# Minibinder design against an anti-sigma F factor antagonist

The starting design was a 66-residue helical minibinder with no well-defined position on its target, the anti-sigma F factor antagonist from Bacillota. All structures and binding effects described here were computed, and however plausible, they remain unmeasured predictions.

Target sequence: MWLEKKGEALIVRLEGELDHHYASKIKDGIDGAIMVGDVRKIIFDFSRVVFMDSSGIGTIIGRYKLMQAVGGSVCAFGMSKRLNKIIAMSGILKIITIYKTEQEATGGCG

Starting binder: SPLMSEEEVVREYREFERRPFAFLEREFAGDPEGQRFVRRLRENSAGDLARILATTRALRRRKRAQ

This is the structural model for those sequences.
């Protein structure tokens, strides 16, 4: 996991399998960055993510709800074919927009 | 955008969960593994509410101190 701040956007670069351990690190990283301030948008980079279990998906949903509570927004980019079925079945597409590219996400999120 | 009150956070959390989880329950109707997956999502989501409220409280305290 790598966090990159671009203005008020926090880009959360993820890779591999989002399991219980990874989910905990994502929550700590994002919630910590929000507490520092100036985070109005969270942009998840899924381009190197190959799998999510229920902990991984629940973390994405939970960070969406957290951003709603603080007046911000969440989106993502880079969904792979491997993730496509998992993401479609998870209902994440009902709550966030997933763009093809980082540039589209940066321009469209919020 | 102003911070939501704790009452608003709880209400919006519950209303928001109802729609996506109802959708997933329909998609996984007749699929025991899918139903178990949705149940785990509900449990993870419920546990996260306390964290969301704690973060919102901490942000309010910082705003008042500024």
């Amino acid at each position: 996991m790598w966090l990159e701040k671009k203005g008020e956007a926090l880009i959360v670069r993820l890779e591999g399998e989002l399991d219980h351990h990874y989910a905990s690190k994502i929550k700590d990283g994002i919630d910590g960055a929000i507490m520092v301030g100036d985070v109005r948008k969270i942009i998840f980079d899924f381009s190197r993510v190959v799998f999510m279990d229920s902990s991984g998906i629940g973390t994405i949903i939970g960070r969406y709800k957290l951003m709603q509570a603080v007046g911000g927004s969440v989106c993502a980019f880079g969904m792979s074919k491997r993730l496509n079925k998992i993401i479609a079945m998870s209902g994440i597409l009902k709550i966030i927009t997933i763009y093809k590219t980082e540039q589209e996400a940066t321009g469209g999120c919020g | 955008s102003p911070l939501m009150s704790e009452e608003e956070v709880v209400r919006e959390y519950r209303e928001f969960e109802r729609r996506p989880f109802a959708f997933l329950e329909r998609e996984f109707a007749g699929d025991p593994e899918g139903q178990r997956f949705v149940r785990r999502l509900r449990e993870n989501s419920a546990g996260d509410l306390a964290r969301i409220l704690a973060t919102t409280r901490a942000l309010r305290r910082r705003k008042r101190a500024q």

Each round made one or more swaps in the template, meaning the best binder so far, and was compared with it.

## Round 1: Leu3→Ile + Glu27→Arg

This pair was predicted to improve binding and became the template. The binder now had a defined pose, with Ile3, in the N-terminal loop, resting against target Val70, a natural hydrophobic partner. Arg27 reversed a charge on helix 1 but made no lasting contact with the target. The gain could not be assigned to either swap alone.

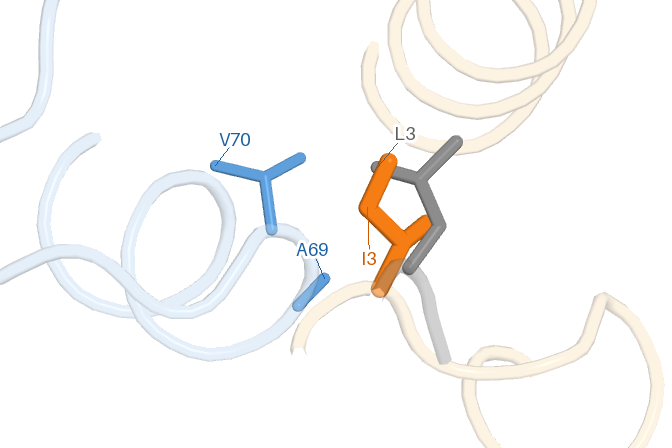
Leu3→Ile beside target Ala69 and Val70, with the old side chain gray, the new one orange and target residues blue. Only one of the repeated predictions is pictured each time, with dashes for its possible hydrogen bonds; the discussion ignores those that don't recur across predictions.

## Round 2: Arg62→Phe

The variant scored far below the template and was dropped. Arg62, on helix 3, had hydrogen-bonded to the backbone of target Met35 and formed a salt bridge with target Asp38. A phenyl ring can do neither, and the binder no longer settled into a reliable pose. Those polar contacts may have mattered for anchoring this particular template.

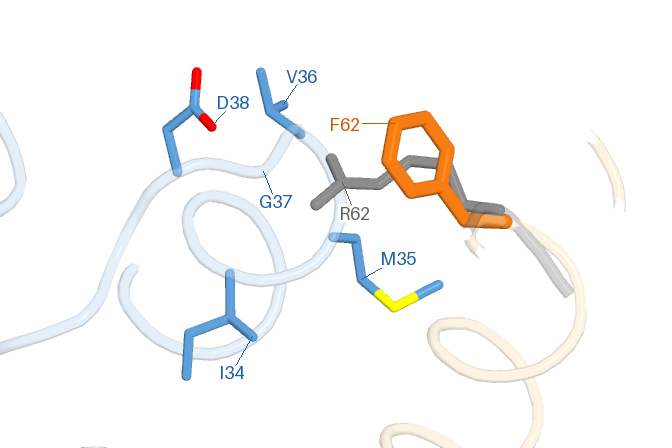
Arg62→Phe with target residues Ile34 through Asp38.

## Round 3: Phe16→Val + Asn44→Leu

Together these swaps ranked far lower and were discarded. Phe16, on helix 1, had lain against target Ile61, Lys65 and Ile95. Asn44, on helix 2, had hydrogen-bonded to target Ser54 and Ser55. Valine offers less packing surface and leucine has no polar group to offer the serines, so either could have caused the loss of a defined pose that followed.

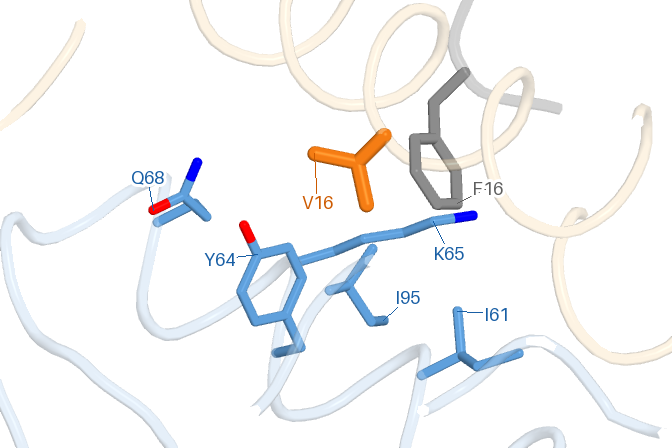
Phe16→Val near target Ile61, Tyr64, Lys65 and Ile95.

## Round 4: Arg51→His + Ala58→Glu

These helix 3 swaps were predicted to be tolerated, without displacing the template. Arg51 had formed salt bridges with target Asp28 and Asp31 and touched target Lys27, but also sat near the like charge of target Arg63. His51 kept only a hydrogen bond to Asp31. Glu58 leaned on target Met35 as alanine had.

Elsewhere, binder Asp48 lost its salt bridge to target Arg63, and binder Leu59 left target Ile34. Relief of the repulsion at position 51 may have offset these losses.

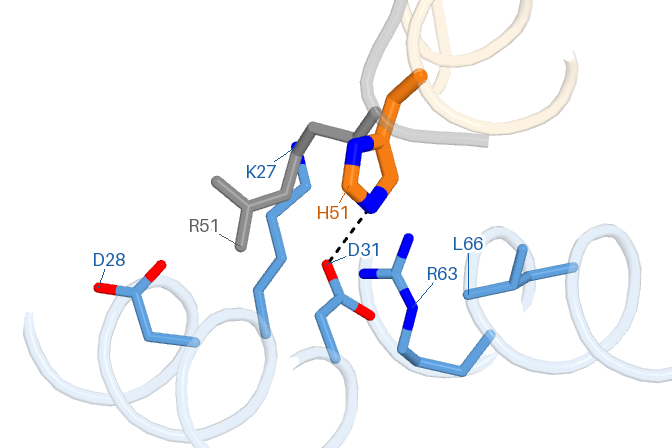
Arg51→His among target Lys27, Asp28, Asp31 and Arg63.

## Round 5: Phe16→Val + Phe28→Leu

The design ranked level with the template and was not kept. Val16 gave up target Ile61 and Ile95 but packed against target Tyr64 and Lys65. Leu28, also on helix 1, only grazed target Met89, where phenylalanine had packed. Since Val16 was acceptable here, Asn44→Leu became the likelier cause of the drop in round 3, though it was never tested alone.

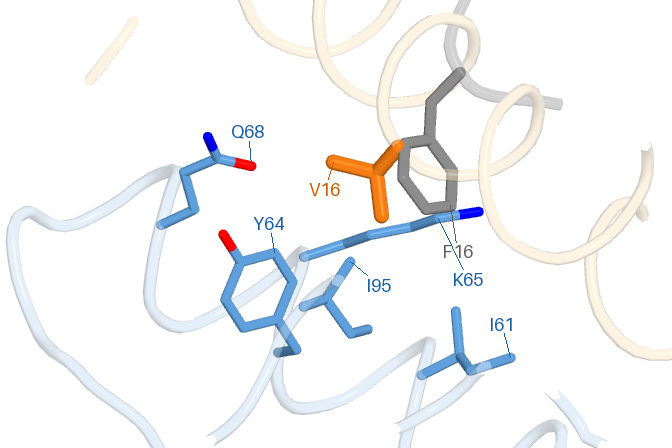
Phe16→Val with target Ile61, Tyr64, Lys65, Gln68 and Ile95.

## Round 6: Asp48→Tyr

This swap was predicted to be severely damaging and was rejected. Asp48, on helix 3, had formed salt bridges with target Lys27 and Arg63. Tyrosine put a bulky, neutral ring where a small acid had complemented those positive charges, and no dependable pose remained.

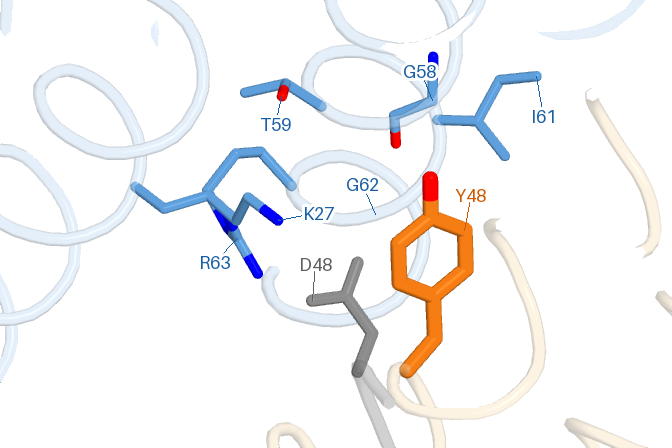
Asp48→Tyr near target Lys27, Gly58, Gly62 and Arg63.

## Round 7: Met4→Val + Asp48→Asn

The pair underperformed in silico, so the template stood. Met4, in the N-terminal loop, had packed against target Gln68 and Ala69, with a backbone hydrogen bond to the latter. Asn48 kept aspartate's size but lacked the charge for its salt bridges. The pose again became uncertain. Taken with round 6, this suggested that the charge at position 48 mattered, although Val4 may have contributed.

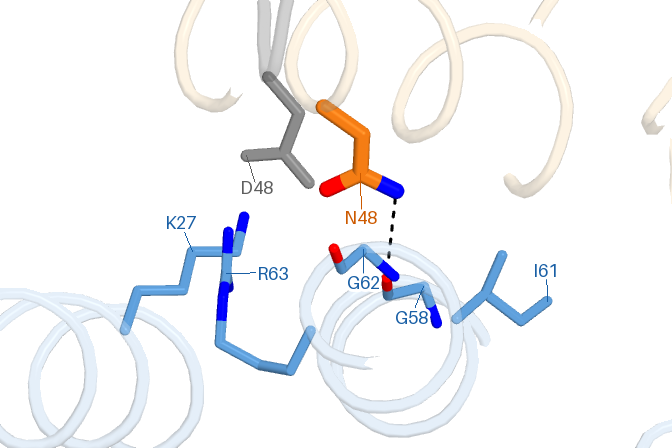
Asp48→Asn near target Lys27, Gly62 and Arg63.

## Round 8: Glu25→Asp

Predicted binding was essentially unchanged, and the swap was not adopted. Neither acid at this helix 1 position kept in contact with the target, so shortening the side chain had little to disturb.

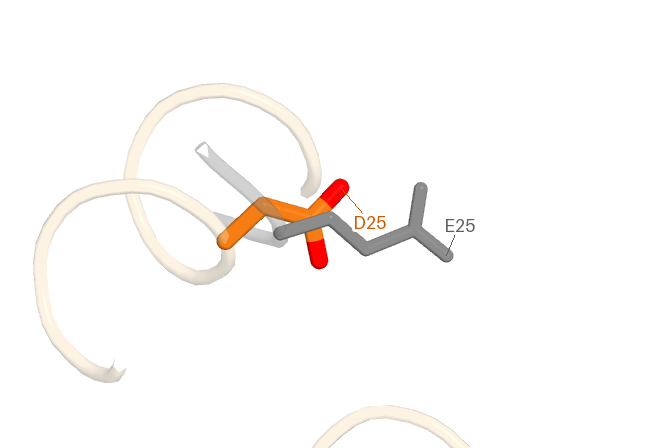
Glu25→Asp, with no target residue close enough to draw.

## Round 9: Pro20→Phe + Ile52→Val

This combination scored far above the template and replaced it. Pro20, on helix 1, had made no stable contact, whereas Phe20 reached target Ile61 and Gly91. On helix 3, the smaller Val52 let go of target Lys65 but stayed on target Leu66. Binder Arg27 also gained a hydrogen bond to the backbone of target Ala88, and binder Phe37 came to rest on target Ser90.

An aromatic ring suits a surface made of isoleucine and glycine, and removing proline may have steadied the helix. Both are plausible explanations, but the swaps were not separated.

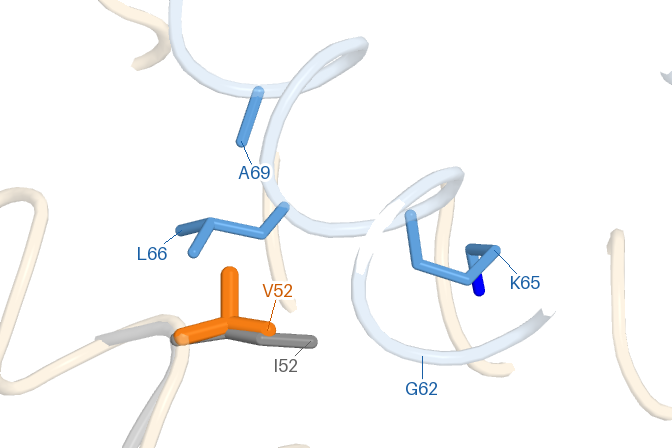
Ile52→Val beside target Gly62, Lys65, Leu66 and Ala69.

## Round 10: Phe28→Asn

The single swap was predicted to be advantageous and was carried forward. Phe28 had packed against target Met89, while Asn28 hydrogen-bonded to that residue's backbone. New binder contacts appeared as well: Leu24 on target Ser90, Phe37 on target Ile86, and a salt bridge from Glu33 to target Lys85.

The small amide probably let this part of the binder sit closer. Leucine had brought no gain here in round 5, alongside another swap, which hinted that polarity counted as well as size.

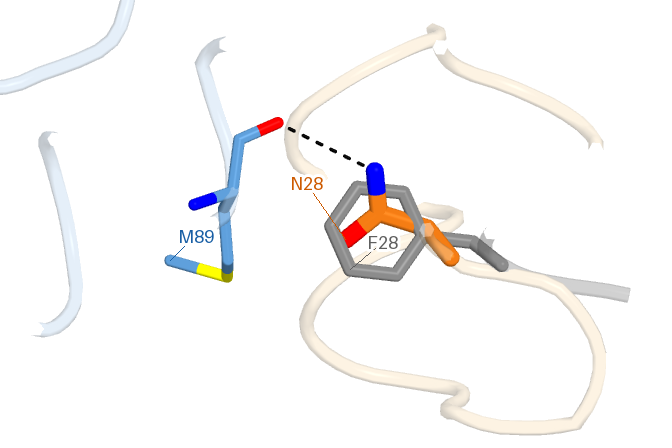
Phe28→Asn next to target Met89.

## Round 11: Arg51→Glu + Val52→Tyr

The variant scored about the same as the template, which was retained. Glu51 traded arginine's salt bridges to target Asp28 and Asp31 for one to target Lys27. Tyr52 spread over target Gly62, Lys65 and Leu66 and hydrogen-bonded to the Gly62 backbone. Binder Asn28 added packing on target Met89, while binder Tyr13 lost it on target Lys65. The mixed charges facing position 51 apparently offered a partner for either sign.

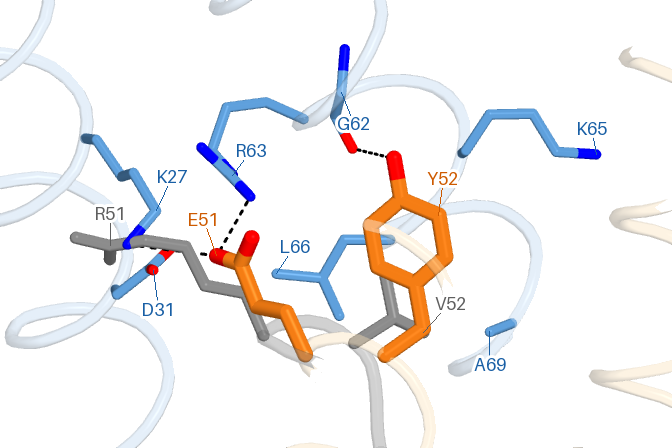
Arg51→Glu + Val52→Tyr among target Lys27, Asp31, Gly62, Lys65 and Leu66.

## Round 12: Phe23→Asp + Arg40→Leu

These swaps ranked neither higher nor lower and were set aside. On helix 1, Asp23 preserved phenylalanine's packing against target Lys94 and added a salt bridge. Position 40, on helix 2, only brushed target Ser54 with either residue. Binder Arg27 lost its hydrogen bond to target Ala88, settled on target Met89 and came near the positive Lys94, perhaps cancelling any benefit from the new bridge.

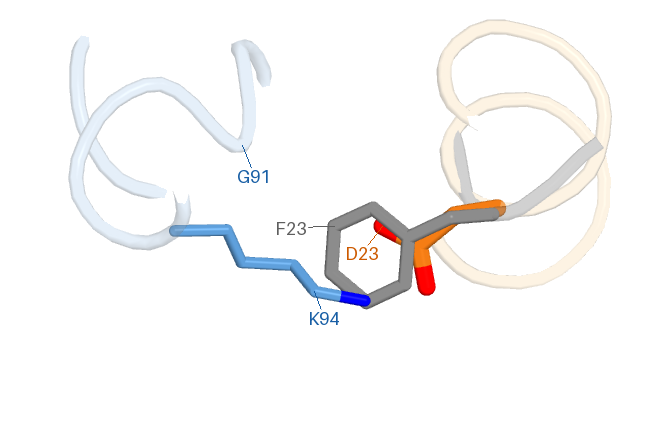
Phe23→Asp beside target Gly91 and Lys94.

## Round 13: Glu17→Val + Thr55→Ile

The pair outperformed the template in silico and took its place. Thr55, on helix 3, had packed against target Leu66, and Ile55 reached target Asp31 too. Position 17, on helix 1, had no persistent target contact before or after. Binder Asn28 gained packing on target Met89, while binder Leu59 lost it on target Val70.

A larger, nonpolar side chain against leucine is the more visible explanation, but an indirect effect of Val17 could not be excluded.

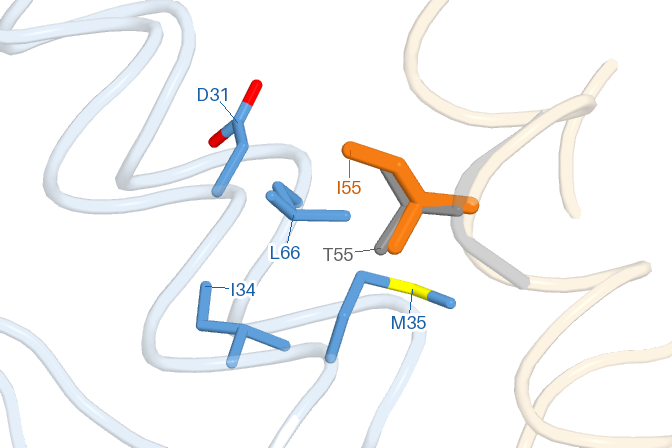
Thr55→Ile among target Asp31, Ile34, Met35 and Leu66.

## Round 14: Tyr13→Asp

This swap was predicted to impair binding and was dropped. Tyr13, on helix 1, had only skimmed target Lys65, and Asp13 formed a salt bridge with it. Binder Arg27, Asp48 and Arg51 also gained contacts, with target Ala88, Arg63 and Lys27 respectively, while binder Arg62 lost its hydrogen bond to the backbone of target Val36.

The contacts did not readily explain the decline. Aspartate's poor helix propensity, or lost tyrosine packing within the binder, might have been responsible.

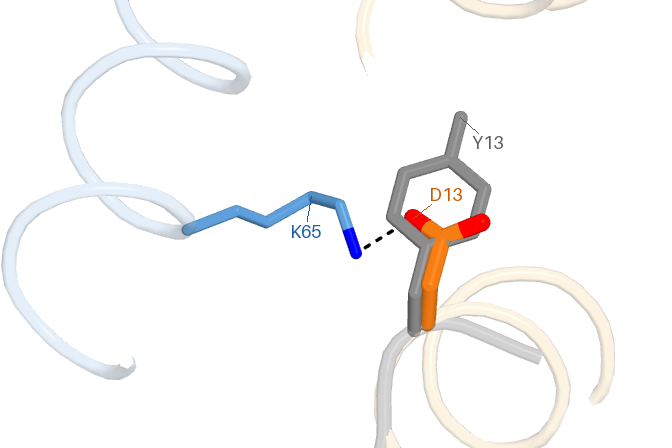
Tyr13→Asp next to target Lys65.

## Round 15: Phe23→Tyr

Tyrosine was predicted to be tolerated, and the template stayed as it was. Its ring lay against target Lys94 just as phenylalanine's had, and the added hydroxyl found no target partner. Binder Arg27 picked up packing on target Ala88, to no evident benefit.

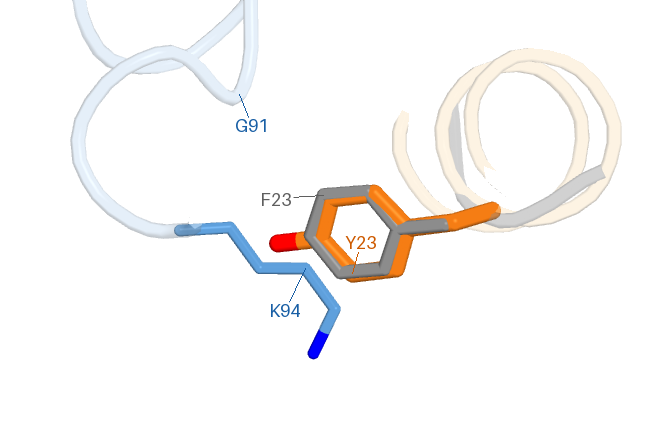
Phe23→Tyr beside target Gly91 and Lys94.

## Round 16: Arg51→Asp + Arg62→Tyr

This design scored on a par with the template and was not kept. Asp51 paired with target Lys27 and Arg63 instead of the target's aspartates, turning the repulsion from Arg63 into attraction. Tyr62 lost arginine's hydrogen bonds to the backbone of target Met35 and Val36, and had no regular contact of its own.

Unlike in round 2, an aromatic residue at position 62 left the pose intact. The interface may by then have depended less on Arg62, or Asp51 may have compensated.

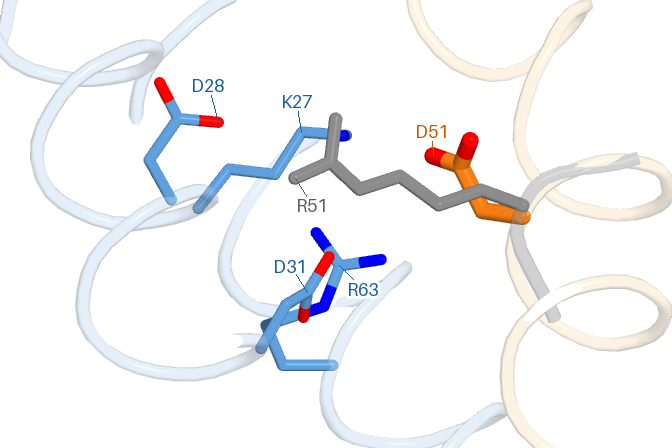
Arg51→Asp among target Lys27, Asp28, Asp31 and Arg63.

## Round 17: Glu15→Arg + Phe23→Tyr

The ranking hardly moved, and neither swap was adopted. Position 15, on helix 1, held no contact with the target as either acid or base. Tyr23 again lay on target Lys94, and binder Arg27 on target Ala88. The match with round 15 suggested that the charge reversal mattered little.

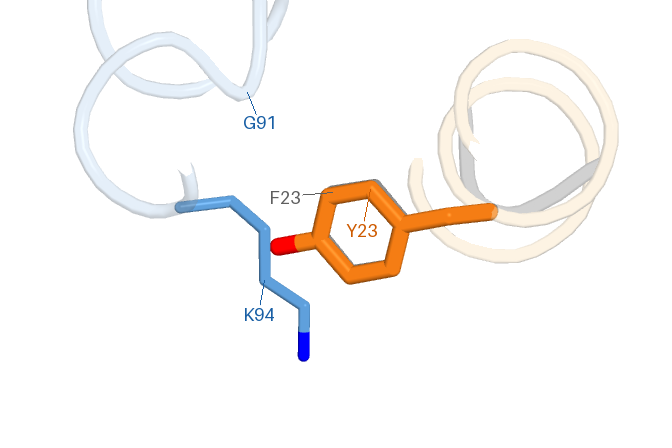
Phe23→Tyr with target Gly91 and Lys94.

## Round 18: Phe20→Tyr + Asp31→Thr

In silico, this pair performed much like the template, which remained in place. Tyr20 still packed against target Ile61 and Gly91. It lost target Ile95 but hydrogen-bonded to the backbone of target Ser90, Gly91 and Ile92. In a binder loop, Thr31 gave up aspartate's marginal contact with target Met89. The new hydrogen bonds may only have repaid the lost packing and the cost of removing water from the hydroxyl.

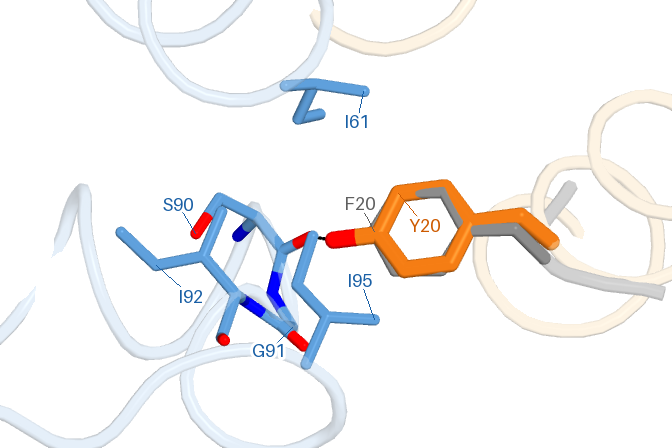
Phe20→Tyr near target Ile61, Ser90, Gly91, Ile92 and Ile95.

## The final design

The best design came from round 13 and carried Leu3→Ile + Glu17→Val + Pro20→Phe + Glu27→Arg + Phe28→Asn + Ile52→Val + Thr55→Ile. It ranked far higher than the start and had a confidently predicted interface.

Final binder: SPIMSEEEVVREYREFVRRFFAFLERRNAGDPEGQRFVRRLRENSAGDLARVLAITRALRRRKRAQ

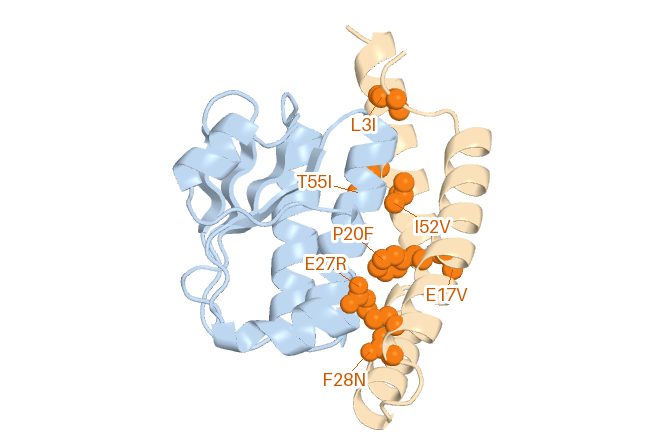
The final complex, with the target pale blue, the binder pale orange and the side chains that differ from the start as orange spheres.

## What this target wants from a binder

The predictions favored broad hydrophobic coverage. Binder Phe16 and Phe20 covered target Ile61 and Ile95, while Phe37 and Leu41 gathered around target Ser54 and Ile57, with Leu24 on target Ser90. Tyrosine appeared acceptable at position 20, as did valine at 16 in an early template. On helix 3, nonpolar residues suited the surface, with Val52 and Ile55 on target Leu66, and Ala58 and Leu59 on target Met35. Ile3 and Met4 attached the N-terminal loop to target Val70 and Ala69.

Polar side chains were favored where they had a well-placed partner. The clearest case was a small amide at binder position 28, bonding to the backbone of target Met89. Asn44 suited target Ser54 and Ser55, Glu33 paired with target Lys85, and Arg62 reached the backbone of target Met35 and Val36. Binder positions 23 and 51 accepted varied chemistry, and the swaps at 15, 25 and 40 seemed to matter little.

The predictions argued against Asp13, against Phe62 in the early template, and, less directly, against Leu44. They also favored keeping the acid at position 48, although its salt bridges did not persist in the final model. Extra salt bridges or hydrogen bonds alone were no assurance of better predicted binding.